# Tuning an antibody against a lichenan-specific enzyme IIA

The target was the lichenan-specific phosphotransferase enzyme IIA component from bacteria: MEELEMQIMNIIVNAGDCKNHAYEALKKAKEKKYEEAEKEMELAEDAIARAHDYQTAMIQKEASGEKVEFSVLFVHAQDHLMTTMSEKNLIQEIIELRKSINC

The starting antibody Fv, numbered sequentially along each chain, was: VH: EVQLVESGGGLVQPGGSLRLSCAASGFSLLSYEFHWVRQAPGKGLEWVAYINSGAARTSYADSVKGRFTISADTSKNTAYLQMNSLRAEDTAVYYCARRRYEQLGGGGLYLSPLGFYWGQGTLVTVSS VL: DIQMTQSPSSLSASVGDRVTITCRASQSRLYFLAWYQQKPGKAPKLLIYSADELDSGVPSRFSGSRSGTDFTLTISSLQPEDFATYYCQQYGPYQSTFGQGTKVEIK

Folding the sequences together gives this model.
Amino acid sequence: MEELEMQIMNIIVNAGDCKNHAYEALKKAKEKKYEEAEKEMELAEDAIARAHDYQTAMIQKEASGEKVEFSVLFVHAQDHLMTTMSEKNLIQEIIELRKSINC
Amino acid sequence: EVQLVESGGGLVQPGGSLRLSCAASGFSLLSYEFHWVRQAPGKGLEWVAYINSGAARTSYADSVKGRFTISADTSKNTAYLQMNSLRAEDTAVYYCARRRYEQLGGGGLYLSPLGFYWGQGTLVTVSS
Amino acid sequence: DIQMTQSPSSLSASVGDRVTITCRASQSRLYFLAWYQQKPGKAPKLLIYSADELDSGVPSRFSGSRSGTDFTLTISSLQPEDFATYYCQQYGPYQSTFGQGTKVEIK
């Protein structure tokens, strides 16, 4: 279905954007550019919030009794979202650690 | 090209109802965040409501919660604002707006949010 | 809810003047900030996004900066077309809030 495919692609694209911004933030933090790192983390958090909302919409459809079609791309989107959330959270902790060591 | 065309404004008595429309072209409502923003005569901008129909999420300013409802018809690519229990302080130009993104790096590696695209507005007058 | 306190509410200036407008956010964690220019009867026009990034086609005399919760729009040399009202906007994934506006008038 066109809507489901669009939701799946929005998960993948926005999770990818989150990952890219999170690693760019880490790069900035390694250069001691903490204000730029925070800017990148804000972009990452905006992107993952959007990705998570598309997942939530699909969960709500299934909970209401609507069928959500399975696909390999759907499974990939879920895996991408979850690994990206984990990487972002760990990067945030690493950035905070670097700030505490280099203050 | 992105276009947003508001309609449905007019004169309404206090306690009345009005439904505003925002016809969108150049993009799909399913993929973008939509907002209503209002501006009372001679006053500043006030955010009113948000919808992402593809994510089934809405939110509202406290000043309109319980009275206004944002919705979308994706088959018509049109967003709506249903305004009930209207008050004199709801008198404003109502703008439809879409969250704007820039595609970065020639391959679209990132999407950077750049504020809003705006329609031209529709005037709502609530007069007792 | 994030509140944006914009100052001044109005100012008078001459062509060629340096103009500075400020917004203060009620908290340090806010997603993004934009600056808009609005002329009577027109929709707002984007000038600055992400606090300090100039929108395409906007003259380089406009600039934005951030220091903590304080955000600044600067017009380095005011031009006749710059007499307008300016707004800051905090925008996140689900909501937005605006400053009260600053009217820039000819002296």
């Amino acid at each position: 279905m066109e809507e489901l495919e669009m939701q799946i692609m929005n998960i993948i694209v926005n999770a990818g954007d989150c990952k890219n911004h999170a690693y760019e933030a880490l790069k900035k933090a390694k250069e001691k550019k903490y204000e730029e790192a925070e800017k990148e983390m804000e972009l990452a958090e905006d992107a993952i919030a959007r990705a998570h909302d598309y997942q939530t919409a699909m969960i709500q459809k299934e909970a209401s009794g609507e069928k959500v079609e399975f696909s390999v791309l759907f499974v990939h989107a879920q895996d991408h979202l979850m690994t990206t959330m984990s990487e972002k959270n760990l990067i945030q902790e690493i950035i905070e650690l670097r700030k505490s060591i280099n203050c | 090209e992105v276009q947003l065309v508001e309609s449905g404004g007019g004169l309404v008595q206090p306690g009345g109802s009005l439904r505003l429309s925002c016809a969108a072209s150049g993009f799909s409502l399913l993929s973008y965040e939509f907002h209503w923003v209002r501006q009372a005569p001679g006053k500043g901008l006030e955010w009113v409501a948000y919808i992402n129909s593809g994510a089934a999420r809405t939110s509202y300013a406290d000043s309109v919660k319980g009275r206004f409802t944002i919705s979308a018809d994706t088959s018509k690519n049109t967003a709506y604002l249903q305004m009930n229990s209207l008050r004199a302080e709801d008198t404003a130009v109502y703008y439809c707006a879409r969250r704007r993104y820039e595609q970065l790096g020639g391959g679209g590696l990132y999407l950077s949010p750049l504020g809003f695209y705006w329609g031209q507005g529709t005037l709502v007058t609530v007069s007792s | 809810d994030i509140q944006m306190t914009q100052s001044p509410s109005s100012l008078s200036a001459s062509v060629g003047d340096r103009v500075t407008i400020t917004c203060r956010a009620s908290q340090s964690r806010l997603y993004f900030l934009a600056w808009y220019q609005q002329k009577p009867g027109k929709a707002p026009k984007l000038l600055i996004y992400s606090a300090d990034e100039l929108d395409s086609g906007v003259p380089s005399r406009f600039s934005g900066s951030r220091s903590g919760t304080d955000f600044t729009l600067t017009i380095s040399s005011l031009q006749p077309e710059d007499f307008a009202t300016y707004y800051c906007q905090q925008y996140g994934p689900y909501q937005s809030t605006f400053g009260q506006g600053t009217k820039v008038e000819i002296k």

All structures and binding outcomes here came from computational prediction, and none was measured.

## The heavy loops and light CDR-L1

The first variant, heavy R57N + heavy Y101F, had much lower predicted affinity than the starting design, which remained the baseline. Heavy Arg57 in CDR-H2 had formed a salt bridge with target Asp53, and heavy Tyr101 in CDR-H3 had hydrogen-bonded to target Arg50. The swaps removed a positive charge and a hydroxyl, plausibly costing both interactions, though the variant could not be placed reliably on the target.

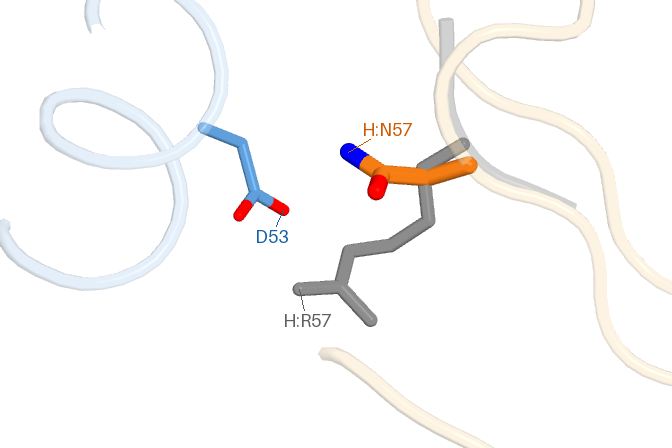
Heavy R57N laid onto the earlier pose, with the old side chain gray, the new one orange and target Asp53 blue. Here and below, any dashes link polar atoms that lie close in one sampled model; the discussion ignores those that don't recur across predictions.

With heavy S31N + light L30K, predicted affinity increased greatly. Heavy Ser31 in CDR-H1 had only grazed target Met6, Asn10 and Tyr54, whereas the longer asparagine hydrogen-bonded to target Asn10. In CDR-L1, light Leu30 had brushed target Glu42, and lysine made a backbone hydrogen bond to it. A positive charge may also have suited this acidic patch.

Nearby, light Phe32 gained packing against target Glu42, while light Tyr31 lost its packing against target Glu45. Backbone hydrogen bonds between heavy Leu111 and target Asp17, and between light Tyr94 and target Ala49, also disappeared. Neither swap could be credited alone, and both entered the baseline.

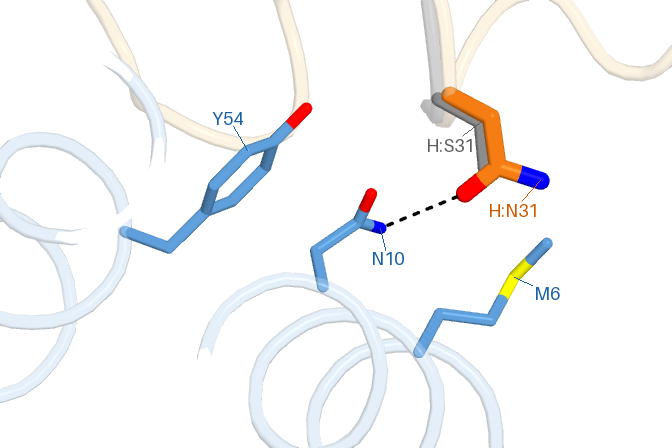
Heavy S31N beside target Met6, Asn10 and Tyr54.

Heavy R57K + light K30L was predicted to destabilize the complex severely, and no dependable structure emerged. Lysine kept the charge facing target Asp53 but lacked arginine's broad, flat guanidinium group, which pairs well with a carboxylate. The light swap restored the original leucine beside target Glu42. Either change could have been responsible.

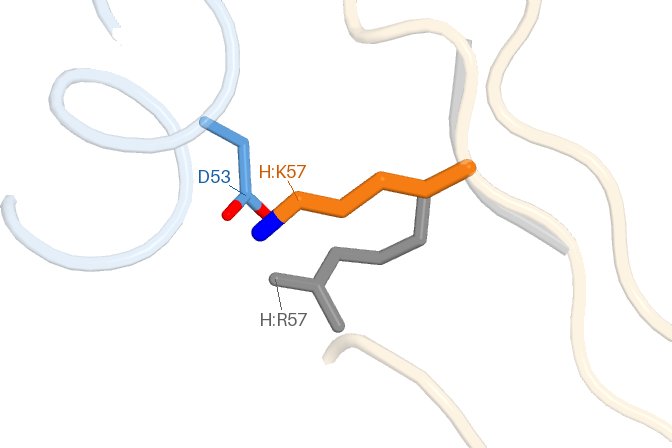
Heavy R57K overlaid on the earlier pose, with target Asp53.

Predicted affinity was also far lower for heavy S28T + light F32Y + light Y94R. Heavy Ser28 had sat at the fringe near target Met6, but the light residues were more engaged. Light Phe32 had rested against target Glu42, Leu43 and Asp46, and light Tyr94 in CDR-L3 had hydrogen-bonded to target Asp53. That made the light swaps the more obvious suspects, although the variant's placement was too uncertain to check.

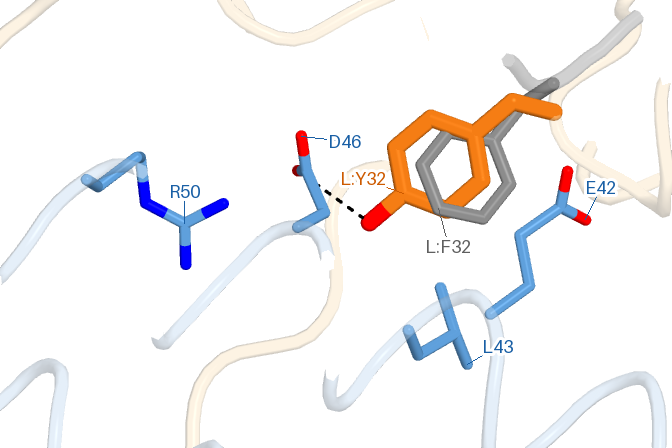
Light F32Y with target Glu42, Leu43, Asp46 and Arg50.

Heavy R57K + heavy Y101F + heavy L111F was predicted to impair binding greatly. These mild-looking swaps reshaped the charged group at target Asp53, removed the hydroxyl near target Arg50 and enlarged a residue that had skimmed target Asp17 and His21. There was no trustworthy pose to inspect, but preserving charge and general character was evidently not enough.

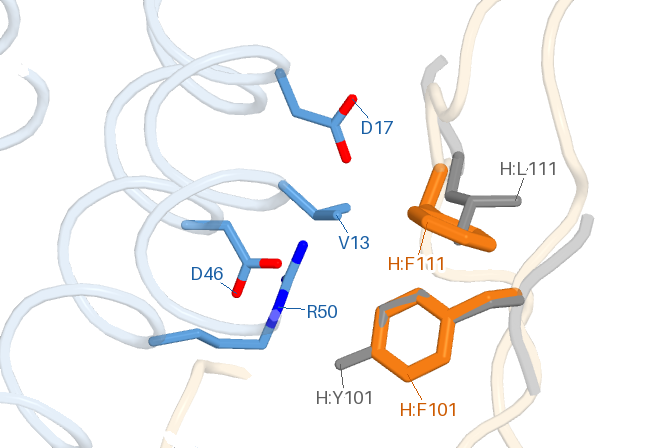
Heavy L111F + heavy Y101F with target Val13, Asp17, Asp46 and Arg50.

## Along the acidic helix

For light F32Y + light D55A + light Y94R, predicted affinity decreased sharply. Light Tyr32 kept the phenylalanine's packing and added a hydrogen bond to the backbone of target Glu42. Light Arg94 replaced tyrosine's hydrogen bond and packing at target Asp53 with a salt bridge, while light position 55 had no lasting contact in either form.

Heavy Leu111 and light Tyr31 gained backbone hydrogen bonds, but light Arg29 lost a salt bridge to target Glu42. That loss may have mattered, yet the contacts did not explain so large a drop.

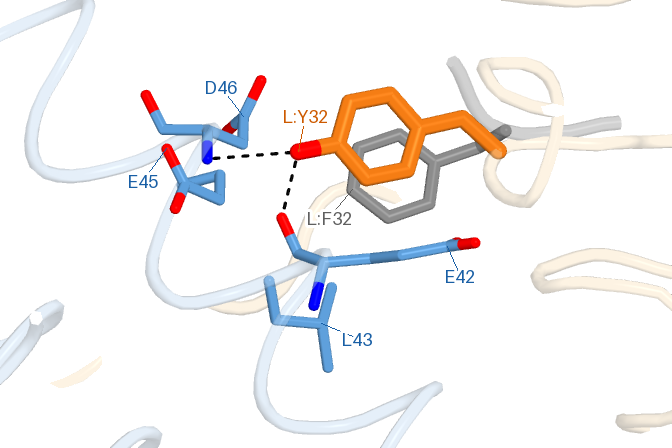
Light F32Y among target Glu42, Leu43, Glu45 and Asp46.

The variant heavy R57Y + heavy Y101M + light S50N had far lower predicted affinity than the baseline. Heavy Tyr57 made no persistent contact where arginine had paired with target Asp53. Heavy Met101 only brushed target Arg50, without tyrosine's ring packing or hydrogen bond. In CDR-L2, light Asn50 sat more closely against target Lys39 than serine had, which apparently could not make up for those losses.

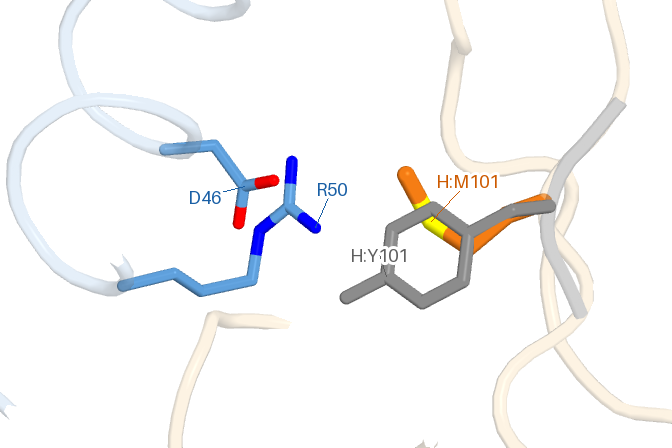
Heavy Y101M near target Asp46 and Arg50.

Heavy A55T + light R29Y + light D52N was predicted to destabilize the complex strongly, leaving its geometry unresolved. Heavy Ala55 had nestled against target Asp53 and Tyr54, where a branched threonine might not fit. The light swaps each removed a charge: light Arg29 had formed salt bridges with target Glu42 and Glu45, and light Asp52 with target Lys39.

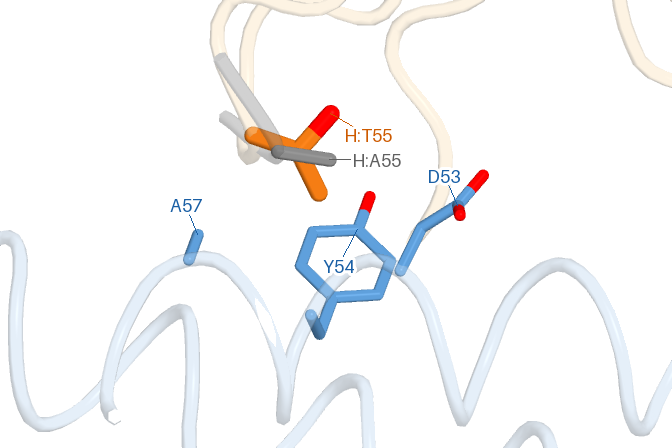
Heavy A55T next to target Asp53, Tyr54 and Ala57.

## CDR-H1, CDR-H2 and the light-chain flank

Predicted affinity decreased steeply with heavy N31I + heavy S112L. Isoleucine's side chain could not reproduce the hydrogen bond from heavy Asn31 to target Asn10. Leucine added bulk in CDR-H3, where heavy Ser112 had lightly touched target His21 and Leu43. Lost polarity and crowding were both possible causes, and no reliable pose was available to separate them.

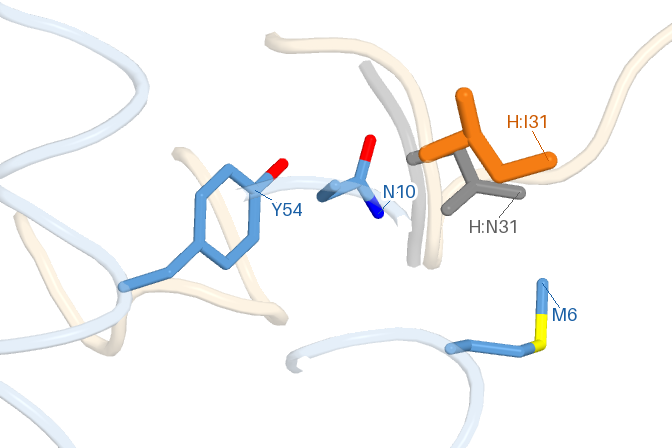
Heavy N31I with target Met6, Asn10 and Tyr54.

The pair heavy N52P + light F32G was predicted to impair binding severely. Heavy Asn52 had hydrogen-bonded to target Tyr54, and proline both lacked that polar group and restricted the backbone. Glycine removed the whole ring that had covered target Glu42, Leu43 and Asp46. Either swap could also have altered its loop's shape, though the bound arrangement remained uncertain.

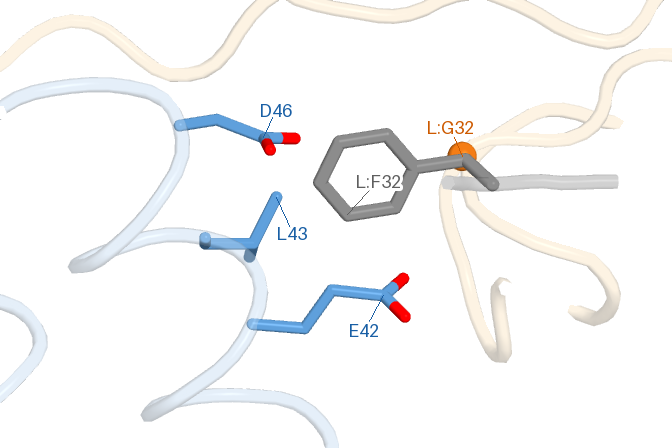
Light F32G facing target Glu42, Leu43 and Asp46.

With heavy E33W + heavy G54F + light R29H, predicted affinity was much lower, and no convincing complex emerged. Tryptophan removed the acid that had paired with target Arg50, and mostly neutral histidine was probably a poor substitute for arginine at target Glu42 and Glu45. Heavy Gly54 had come close enough to target Gln7 for a backbone hydrogen bond, an approach that a phenyl ring might obstruct.

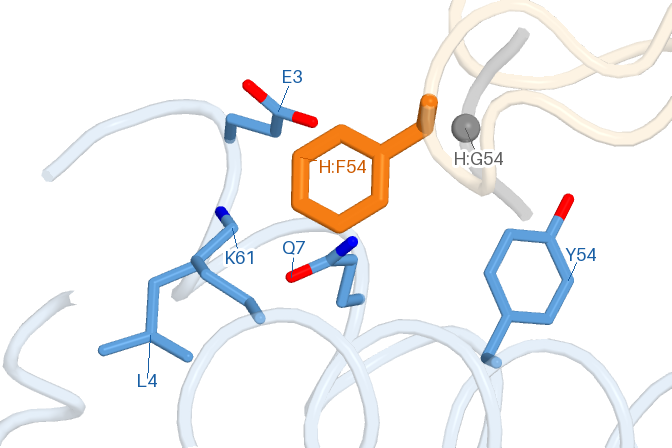
Heavy G54F laid onto the earlier pose, with target Glu3, Leu4, Gln7, Tyr54 and Lys61.

Heavy R57N + heavy Y101A + light R29G brought a large decrease in predicted affinity. Each swap shortened a long side chain that had reached a charged target residue: Asp53, Arg50, and the Glu42 and Glu45 pair, respectively. The new contacts could not be assigned, but the replacements offered no charge for salt bridges and little surface for packing.

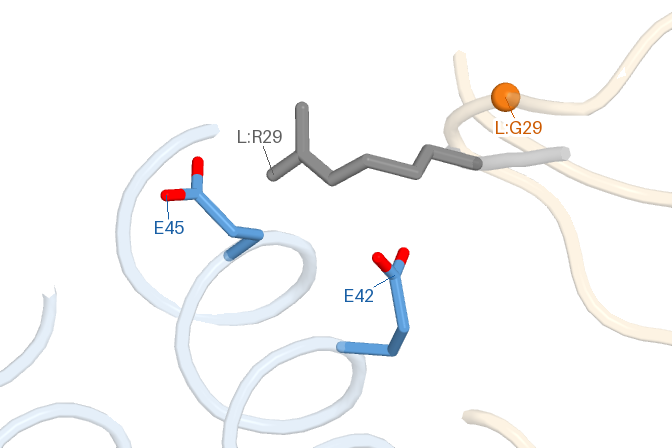
Light R29G superimposed on the earlier pose beside target Glu42 and Glu45.

Heavy A55N + light Y94D was predicted to destabilize the complex greatly. Both original residues had leaned against target Asp53, with light Tyr94 also hydrogen-bonding to it. Aspartate would have set one negative charge beside another, while asparagine may have crowded the alanine's niche. Without a credible pose, both explanations remained inferences.

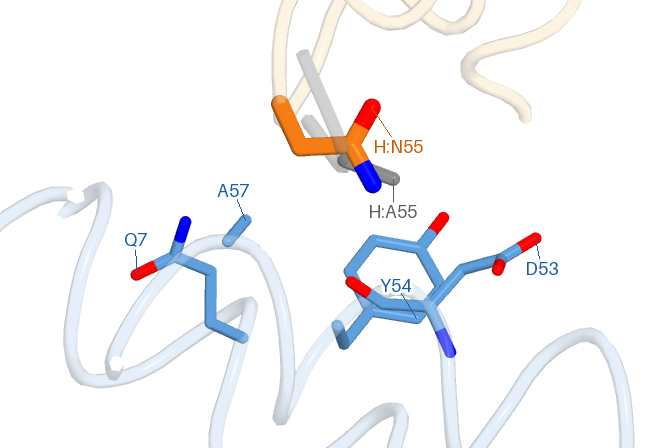
Heavy A55N overlaid on the earlier pose, with target Gln7, Asp53, Tyr54 and Ala57.

For light R29N + light Y31R + light S50W, predicted affinity was far lower. Light Arg29 had been salt-bridged to target Glu42 and Glu45, whereas light Tyr31 and Ser50 had only skimmed target Glu42 and Lys39, respectively. The variant had no well-defined placement. Moving the arginine along the loop may have misplaced its charge, or the bulky tryptophan may have interfered.

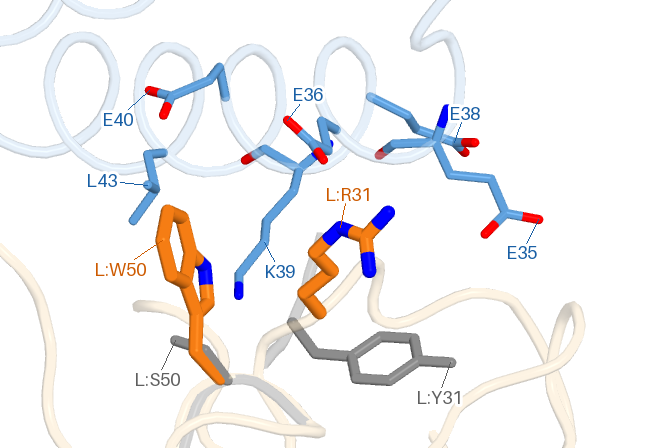
Light Y31R + light S50W laid onto the earlier pose, with target residues including Glu38, Lys39 and Leu43.

The combination heavy A55I + light F32Y was predicted to impair binding strongly. It enlarged the residue tucked against target Asp53 and Tyr54 and added a hydroxyl to the ring beside target Leu43. No firm pose resulted. Both sites may have had little room to spare, consistent with the earlier enlargements there, although neither had been changed alone.

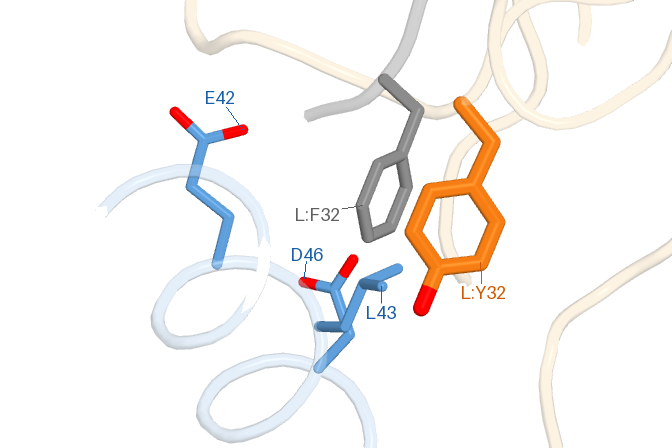
Light F32Y alongside target Glu42, Leu43 and Asp46.

Predicted affinity decreased greatly for heavy A55N + heavy R57N + light S50D, whose position on the target was unresolved. The heavy swaps replaced neighboring CDR-H2 residues that had packed against target Asp53, and removed the charge paired with it. Light Asp50 might in principle have attracted target Lys39, but any such benefit was apparently outweighed.

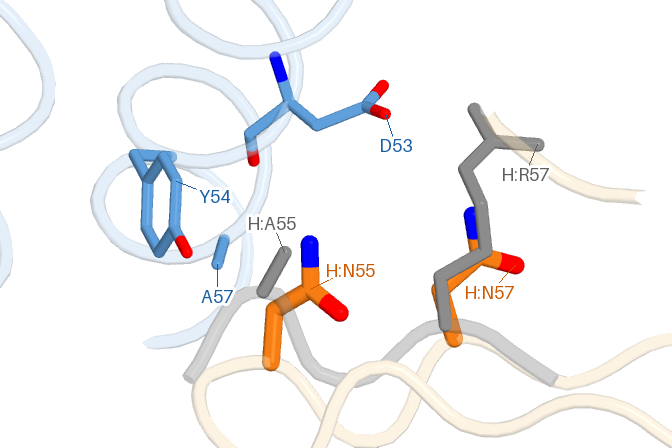
Heavy A55N + heavy R57N superimposed on the earlier pose, with target Asp53, Tyr54 and Ala57.

## Around CDR-H3 and CDR-L3

Heavy L109Y + heavy Y110H + light Y94R was predicted to improve binding, and all three swaps joined the baseline. Heavy Tyr109 just reached target Asp17, where leucine had made no lasting contact. Heavy His110 hydrogen-bonded to target Asn20, replacing tyrosine's packing against target Asp17 and Asn20. Light Arg94 kept the packing at target Asp53, exchanged the hydrogen bond there for a salt bridge, and bonded to the backbone of target Ala49.

Light Pro93 also settled against target Ala49, while heavy Asn31 lost its bond to target Asn10 and heavy Pro113 its packing against target Leu43. No single swap could claim the gain. Light Y94R had fared badly twice before, both times alongside light F32Y, suggesting that its companions mattered.

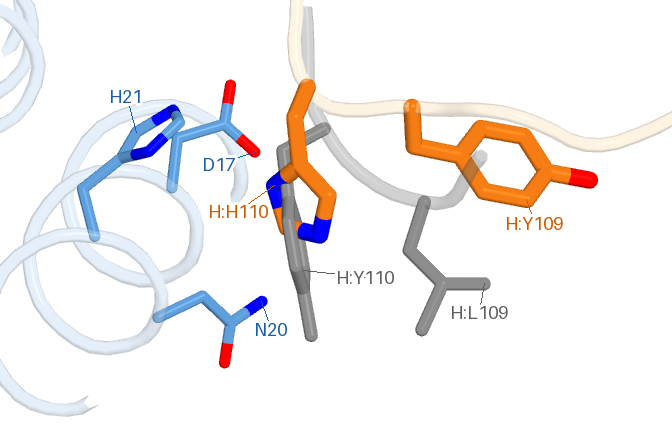
Heavy Y110H + heavy L109Y with target Asp17, Asn20 and His21.

With heavy Y50L + heavy R99K, predicted affinity was much lower than for this new baseline. Heavy Leu50 lost tyrosine's faint contact with target Asp53. Heavy Lys99 kept the salt bridge to target Asp46 and no longer had arginine's close approach to the like-charged target Arg50. Heavy Tyr101, light Arg29 and light Tyr31 even gained contacts. However, target Tyr54 lost both its hydrogen bond with heavy Asn52 and its packing with heavy Ala55, so a loosened CDR-H2 may have outweighed those gains.

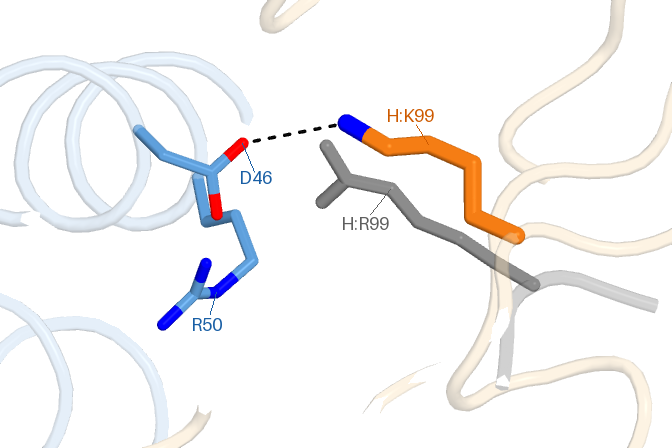
Heavy R99K near target Asp46 and Arg50.

## The whole interface

The best design carried heavy S31N + heavy L109Y + heavy Y110H + light L30K + light Y94R. Its predicted affinity was much higher than the starting design's, and its interface was modelled with moderate confidence.

Its sequence was: VH: EVQLVESGGGLVQPGGSLRLSCAASGFSLLNYEFHWVRQAPGKGLEWVAYINSGAARTSYADSVKGRFTISADTSKNTAYLQMNSLRAEDTAVYYCARRRYEQLGGGGYHLSPLGFYWGQGTLVTVSS VL: DIQMTQSPSSLSASVGDRVTITCRASQSRKYFLAWYQQKPGKAPKLLIYSADELDSGVPSRFSGSRSGTDFTLTISSLQPEDFATYYCQQYGPRQSTFGQGTKVEIK

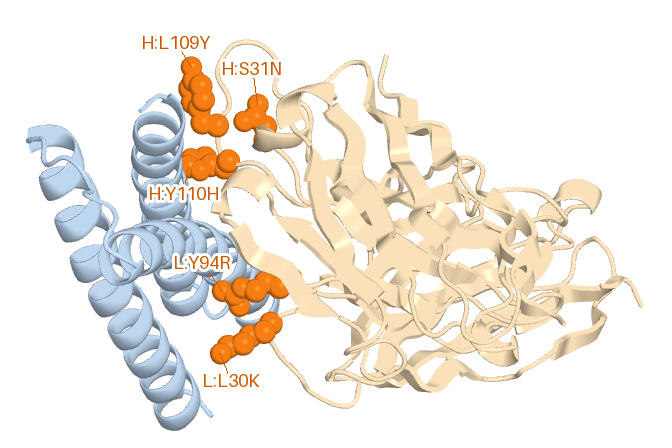
The final complex, with the target pale blue, the binder pale orange and side chains that differ from the start as orange spheres.

The predictions favored a binder that matched the target's charges. Arginines at light 29, heavy 99 and heavy 57 met target Glu45, Asp46 and Asp53, respectively. Light Arg94 also engaged target Asp53, light Lys30 sat by target Glu42, and light Arg66 in the framework reached target Glu38. Target Lys39 called for acids, supplied by light Asp52 and Glu53.

Around those charges, the favored design placed rings at light Phe32 and heavy Tyr101, against target Leu43 and Arg50, and nonpolar side chains at heavy Leu30 and light Pro93, against target Met6 and Ala49. It kept heavy Gly54 and Ala55 small, and used polar heavy Asn52 and His110 to hydrogen-bond with target Tyr54 and Asn20.

The predictions disfavored every variant that replaced heavy Arg57, heavy Tyr101, light Arg29 or light Phe32, or that enlarged heavy Gly54 or Ala55. Because swaps always came in groups, these were patterns rather than isolated effects. Taken together, they favored keeping the salt bridges and the compact CDR-H2 tip, treating even conservative swaps there with caution, and seeking new polar contacts around the edges.